Nanobody replacements against a Synechococcus LprI domain protein

The target is the lysozyme inhibitor LprI N-terminal domain-containing protein from unclassified Synechococcus: MVIRLLSLMAASWLLSSSALAQDVLSCTSLQERYQALADQALQQEILLLKAVRQRLCPAISQQAESARSSQPGAEPIDFDALLSCRHRAEAELQATRVPLYRNRRQLAFYTARGAALAREADGWLERKDQAGCP

The starting nanobody, numbered sequentially rather than by an antibody scheme: QVQLVETGGGLVQPGGSLRLSCTASGFTFRFYSMYWVRQAPGKGLEWLSGIDVVEGVISYARSVKGRFTISRDNAKNTLYLQMNSLQPDDTAVYFCVKGPPFPLANPGLTYWGQGTQVTVSS

All structures and outcomes here are computed predictions about the binding interface, not measurements.

1. Before V54->Y and P103->I go on the order sheet, do they hurt binding? Result: Yes, predicted binding suffers greatly. In the starting design, CDR2 residue V54 nestles against target L49, K50 and R53, while P103 in CDR3 meets target E90. The variant cannot be placed reliably. Tyrosine may be too large for the valine's niche, but either replacement could be responsible.

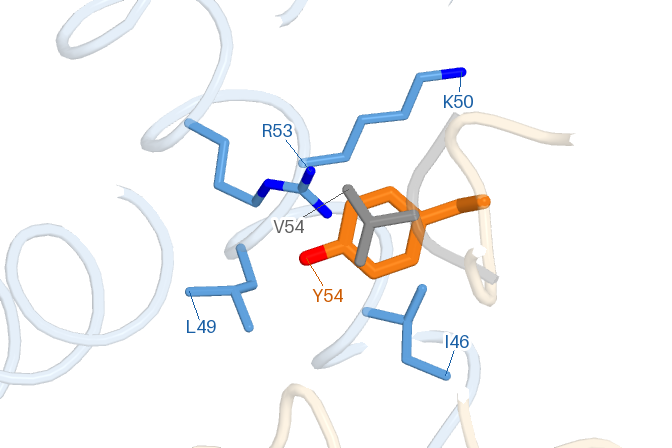
V54->Y near target I46, L49, K50 and R53, with the old side chain gray, the new one orange and target residues blue. The close-ups each come from a single predicted structure, whose polar contacts are dashed; some don't hold up in repeat predictions, and the text doesn't count them.

2. What's the binding verdict on F31->L with A105->L? Result: Favorable, with much stronger predicted binding. In CDR1, L31 keeps the phenylalanine's contacts with target D39 and Q43 and adds L42, suggesting that a branched hydrophobe fits this helix better. Binder position 105 only grazes target E90 before and after, and binder Y32 loses its hydrogen bond to target D39. Neither replacement is tested alone, and both enter the parent sequence, the best design so far.

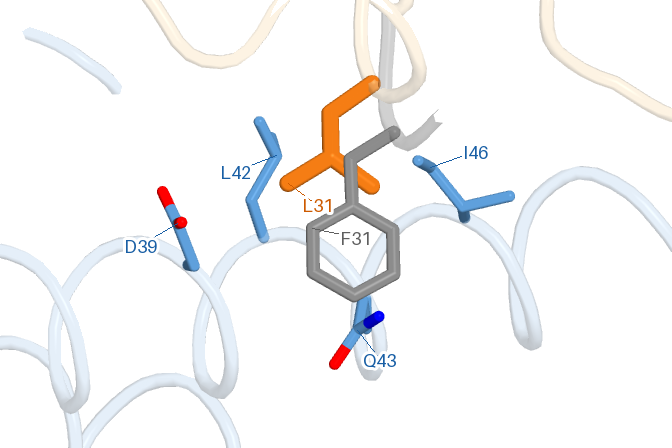
F31->L beside target D39, L42, Q43 and I46.

3. What is the binding consequence of L104->P? Result: Negligible, as predicted against the parent sequence. Proline rests against target E90 as leucine does, so the longer side chain seems dispensable in this setting. The parent sequence keeps L104.

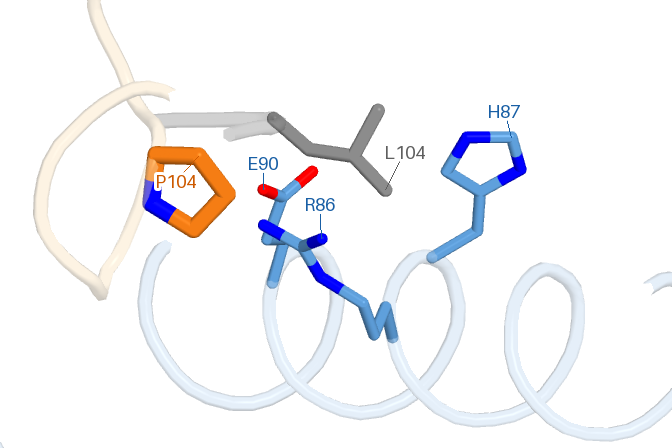
L104->P beside target R86, H87 and E90.

4. Would Y32->K with L104->Y bind better or worse than the parent sequence? Result: Far worse, by prediction. Binder K32 trades the tyrosine's contact with target L42 for a salt bridge to D39. Binder Y104 spreads over target L83, H87 and E90, hydrogen bonding to H87 and E90. Lost hydrophobic packing may matter, but these richer contacts do not explain the drop, and the pair is discarded.

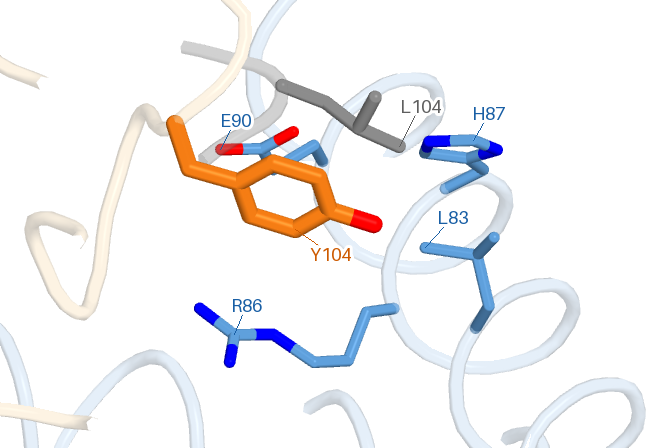
L104->Y beside target L83, R86, H87 and E90.

5. Before E55->G is ordered, does it hurt binding? Result: Yes, modelled binding suffers badly. Binder E55 lies against target K50 and hydrogen bonds to S61 and, through its own backbone, to R68. Glycine holds no lasting contact, the binder shifts, and its R62 loses a salt bridge to target D78. Removing the side chain may both release an anchor and loosen CDR2.

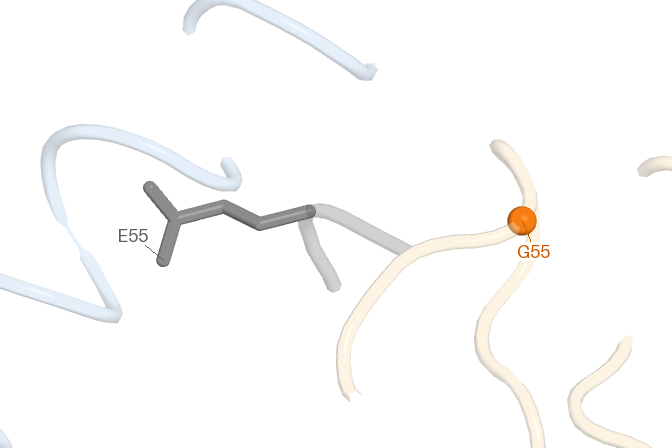
E55->G, with the old binder laid onto the new pose and no target residue near enough to draw.

6. What's the verdict on L31->H with Y32->S? Result: Unfavorable, with much weaker predicted binding. Binder H31 only skims target Q43, S32 makes no stable contact, and binder T28 lets go of target D39. Both replaced residues cover target L42 in the parent sequence, so the more polar pair probably leaves that hydrophobic spot bare.

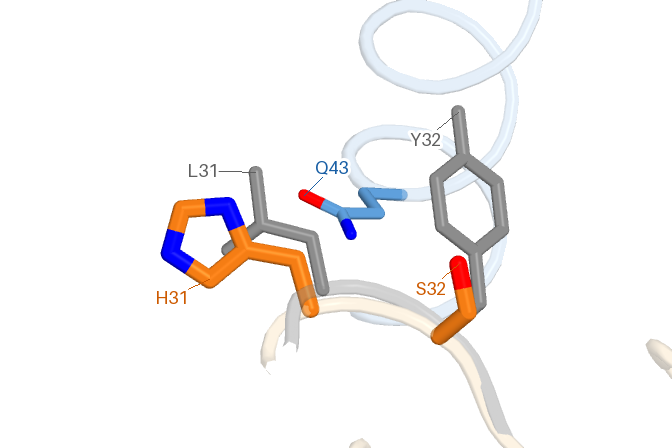
L31->H and Y32->S near target Q43, with the old binder laid onto the new pose.

7. Which word describes the binding consequence of L31->N? Result: Decline, in predicted binding. Leucine's packing against target D39, L42 and Q43 gives way to glancing contact with Q43 and I46. Asparagine is similar in size but polar, so this lone replacement suggests that hydrophobic character matters here.

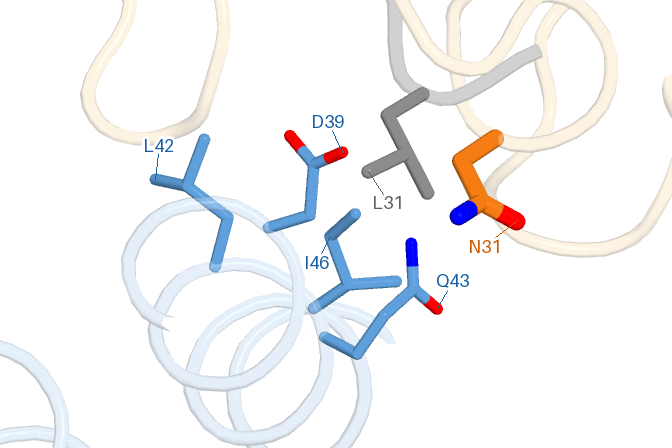
L31->N beside target D39, L42, Q43 and I46.

8. Would L31->T with I58->W bind better or worse than the parent sequence? Result: Much worse, as modelled. The shorter T31 reaches target D39 but loses L42 and Q43. Binder W58 keeps the main-chain hydrogen bond to target I77, while binder E55 moves from target K50 and S61 to R53. Lost leucine packing would fit round 7, though the bulky tryptophan may also contribute.

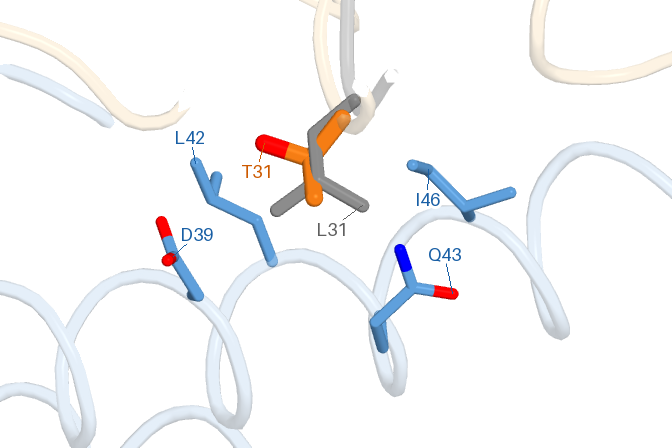
L31->T beside target D39, L42, Q43 and I46.

9. Before N106->V goes on order, does it harm binding? Result: No, it is predicted to be essentially neutral. Binder N106 merely brushes target Q106 and L107, and valine finds no consistent partner, so there seems little to lose. The parent sequence is unchanged.

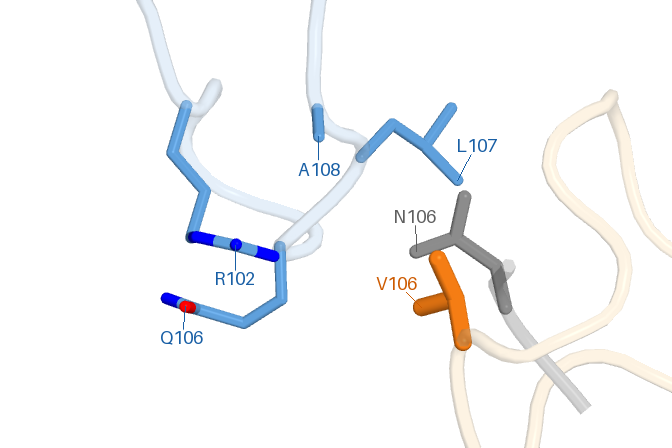
N106->V near target R102, Q106, L107 and A108.

10. What's the binding verdict on D52->M with V54->D? Result: Strongly unfavorable in the prediction. Binder D52 forms a salt bridge with target R53, and V54 sits against target L49, K50 and R53. The variant has no dependable placement. Removing the bridging charge and putting a carboxylate beside a leucine could each be costly, and this round cannot separate them.

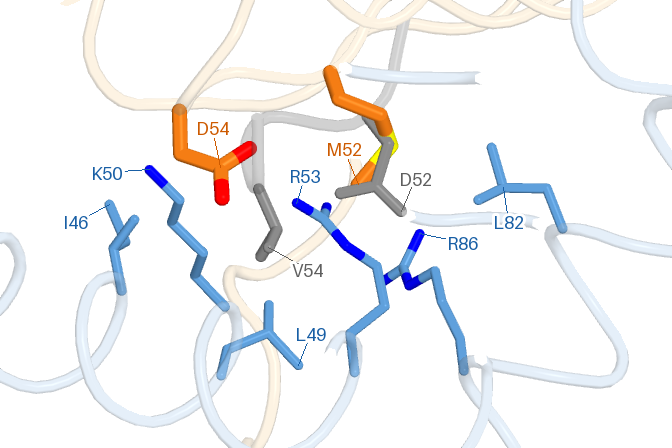
V54->D and D52->M among target I46, L49, K50, R53, L82 and R86.

11. What effect does N106->E have on binding? Result: None, or nearly none, is predicted. Glutamate leans on target L107, which asparagine only grazes, but its charge forms no salt bridge. As in round 9, the position appears tolerant, and N106 stays.

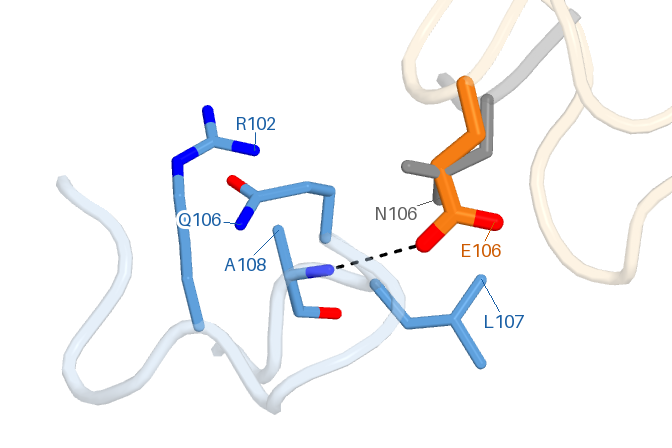
N106->E near target R102, Q106, L107 and A108.

12. Would G99->I bind better or worse than the parent sequence? Result: Better, by prediction. Binder G99 has no stable contact, and isoleucine only just reaches target R86. Further along CDR3, however, F102 gains packing against target L93 and Y110, and the backbone of L104 gains a hydrogen bond to target E90. Replacing flexible glycine with a branched residue may steady the loop in a useful shape. I99 joins the parent sequence.

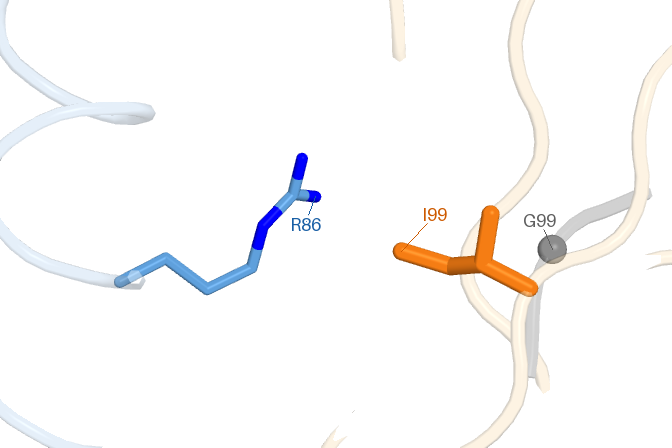
G99->I near target R86.

13. Before E55->D goes on the order sheet, does it hurt binding? Result: No, predicted binding is about the same. The shorter acid gives up hydrogen bonds to target S61 and R68 but forms a salt bridge with K50, which plausibly compensates. The parent sequence keeps E55.

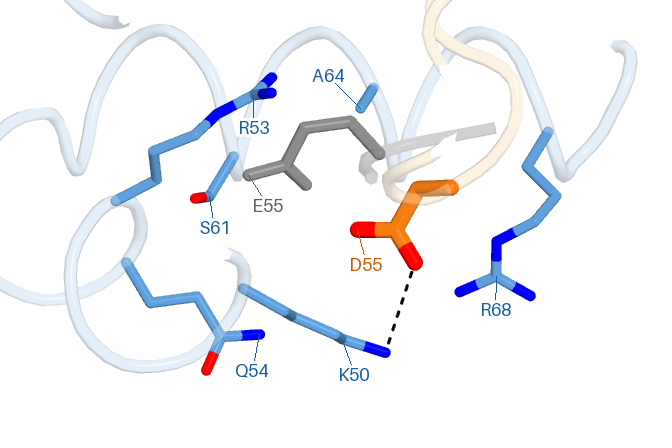
E55->D among target K50, R53, Q54, S61, A64 and R68.

14. What's the verdict on L31->G with L104->F? Result: Unfavorable, with far weaker computed binding. Binder G31 trades leucine's packing for faint contact with target L42 and I46. Binder F104 keeps target H87 and E90 and adds L83 and R86. Stripping position 31 is a plausible cause, but an aromatic at 104 also accompanies the drop in round 4, so neither replacement is cleared.

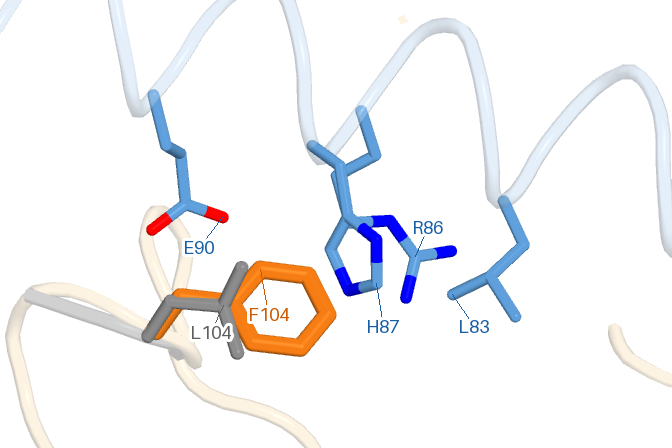
L104->F beside target L83, R86, H87 and E90.

15. Which word sums up the binding consequence of D52->Q? Result: Decline, and the predicted drop is large. Neutral glutamine touches target L82 and hydrogen bonds to R86 but loses the salt bridge to R53. Binder S59 and Y60 also lose their hold on target I77. Although binder E55 now pairs with target R53, the charge seems to serve best at position 52.

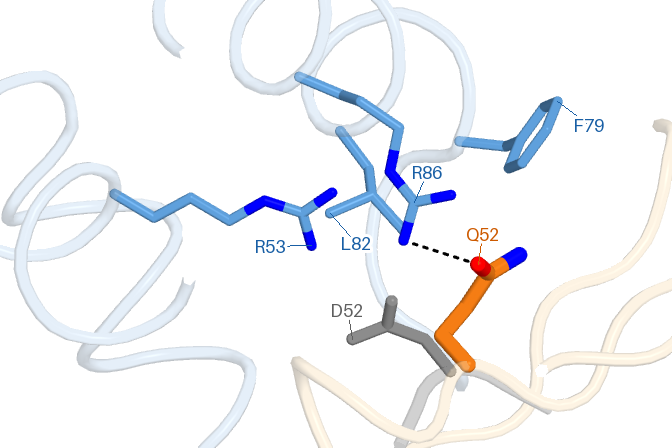
D52->Q among target R53, F79, L82 and R86.

16. Would E55->D with L104->P bind better or worse than the parent sequence? Result: Worse, as modelled. Binder D55 keeps the backbone hydrogen bond to target R68 but loses S61, this time without bridging to K50. Proline lacks an amide hydrogen, and P104 loses the backbone bond to target E90. That bond arrives only in round 12, which may explain why proline is tolerated in round 3. Replacements that are neutral separately need not stay neutral together or on a new parent sequence.

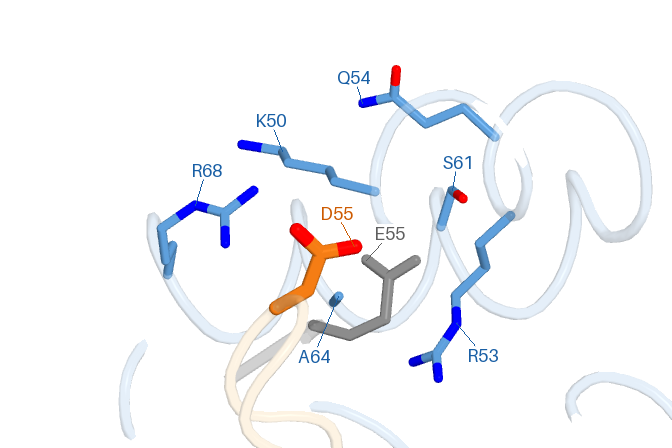
E55->D near target K50, R53, Q54, S61, A64 and R68.

17. Before L31->D is ordered, does it hurt binding? Result: Yes, predicted binding falls sharply. Aspartate loses the leucine's packing and only brushes target Q43 and I46, while binder T28 loses its hydrogen bond to target Q35. Repulsion from target D39 may add to the cost of polarity suggested by round 7.

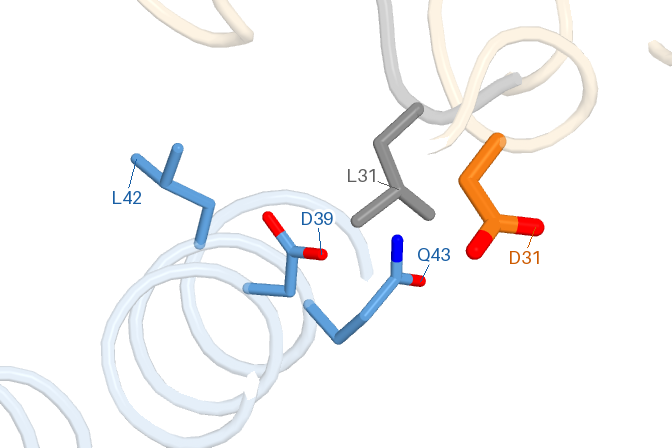
L31->D beside target D39, L42 and Q43.

18. What's the binding verdict on E55->L with L105->K? Result: Unfavorable, with weaker predicted binding. Binder L55 lies against target R53, but its side chain cannot hydrogen bond to S61. In the parent sequence, L105 now engages target E90, Q94 and Y110, whereas lysine scarcely reaches Q94. Either loss could account for the decline.

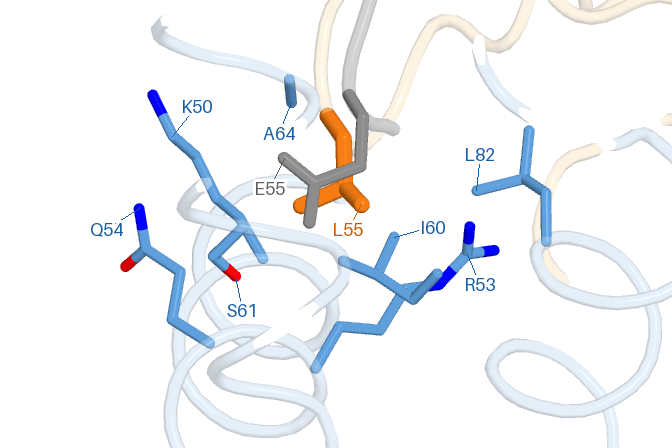
E55->L among target K50, R53, Q54, I60, S61, A64 and L82.

The best design overall carries F31->L, G99->I and A105->L, and is predicted to bind far better than the start: QVQLVETGGGLVQPGGSLRLSCTASGFTFRLYSMYWVRQAPGKGLEWLSGIDVVEGVISYARSVKGRFTISRDNAKNTLYLQMNSLQPDDTAVYFCVKIPPFPLLNPGLTYWGQGTQVTVSS

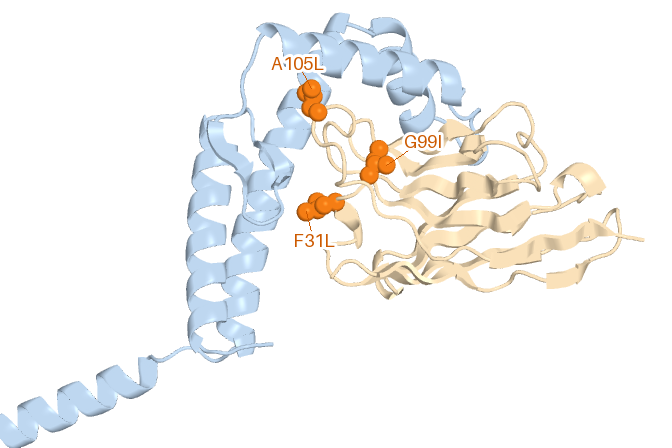
The whole final complex, with the target pale blue, the binder pale orange and side chains that differ from the start as orange spheres.

In CDR1, the predictions favor leucine at binder position 31 against target D39, L42 and Q43, with Y32 alongside. In CDR2, they favor aspartate at 52 facing target R53 and either acid at 55. Valine at 54 looks worth keeping, though it is only ever replaced alongside another residue. Binder Y35, W47 and positions 57 to 60 hold the target loop from P76 to F79, helped by binder R62, but their preferences are largely untested.

In CDR3, the predictions favor isoleucine at 99, apparently as loop support, with F102, P103, L104 and L105 gathered around target E90 and a backbone at 104 that can hydrogen bond. Position 106 tolerates valine and glutamate. They disfavor polar or acidic residues at 31, and probably very small ones, along with loss of the charge at 52 and glycine at 55. Aromatics at 104 also deserve caution: they add contacts, but appear only in pairs with far weaker predicted binding.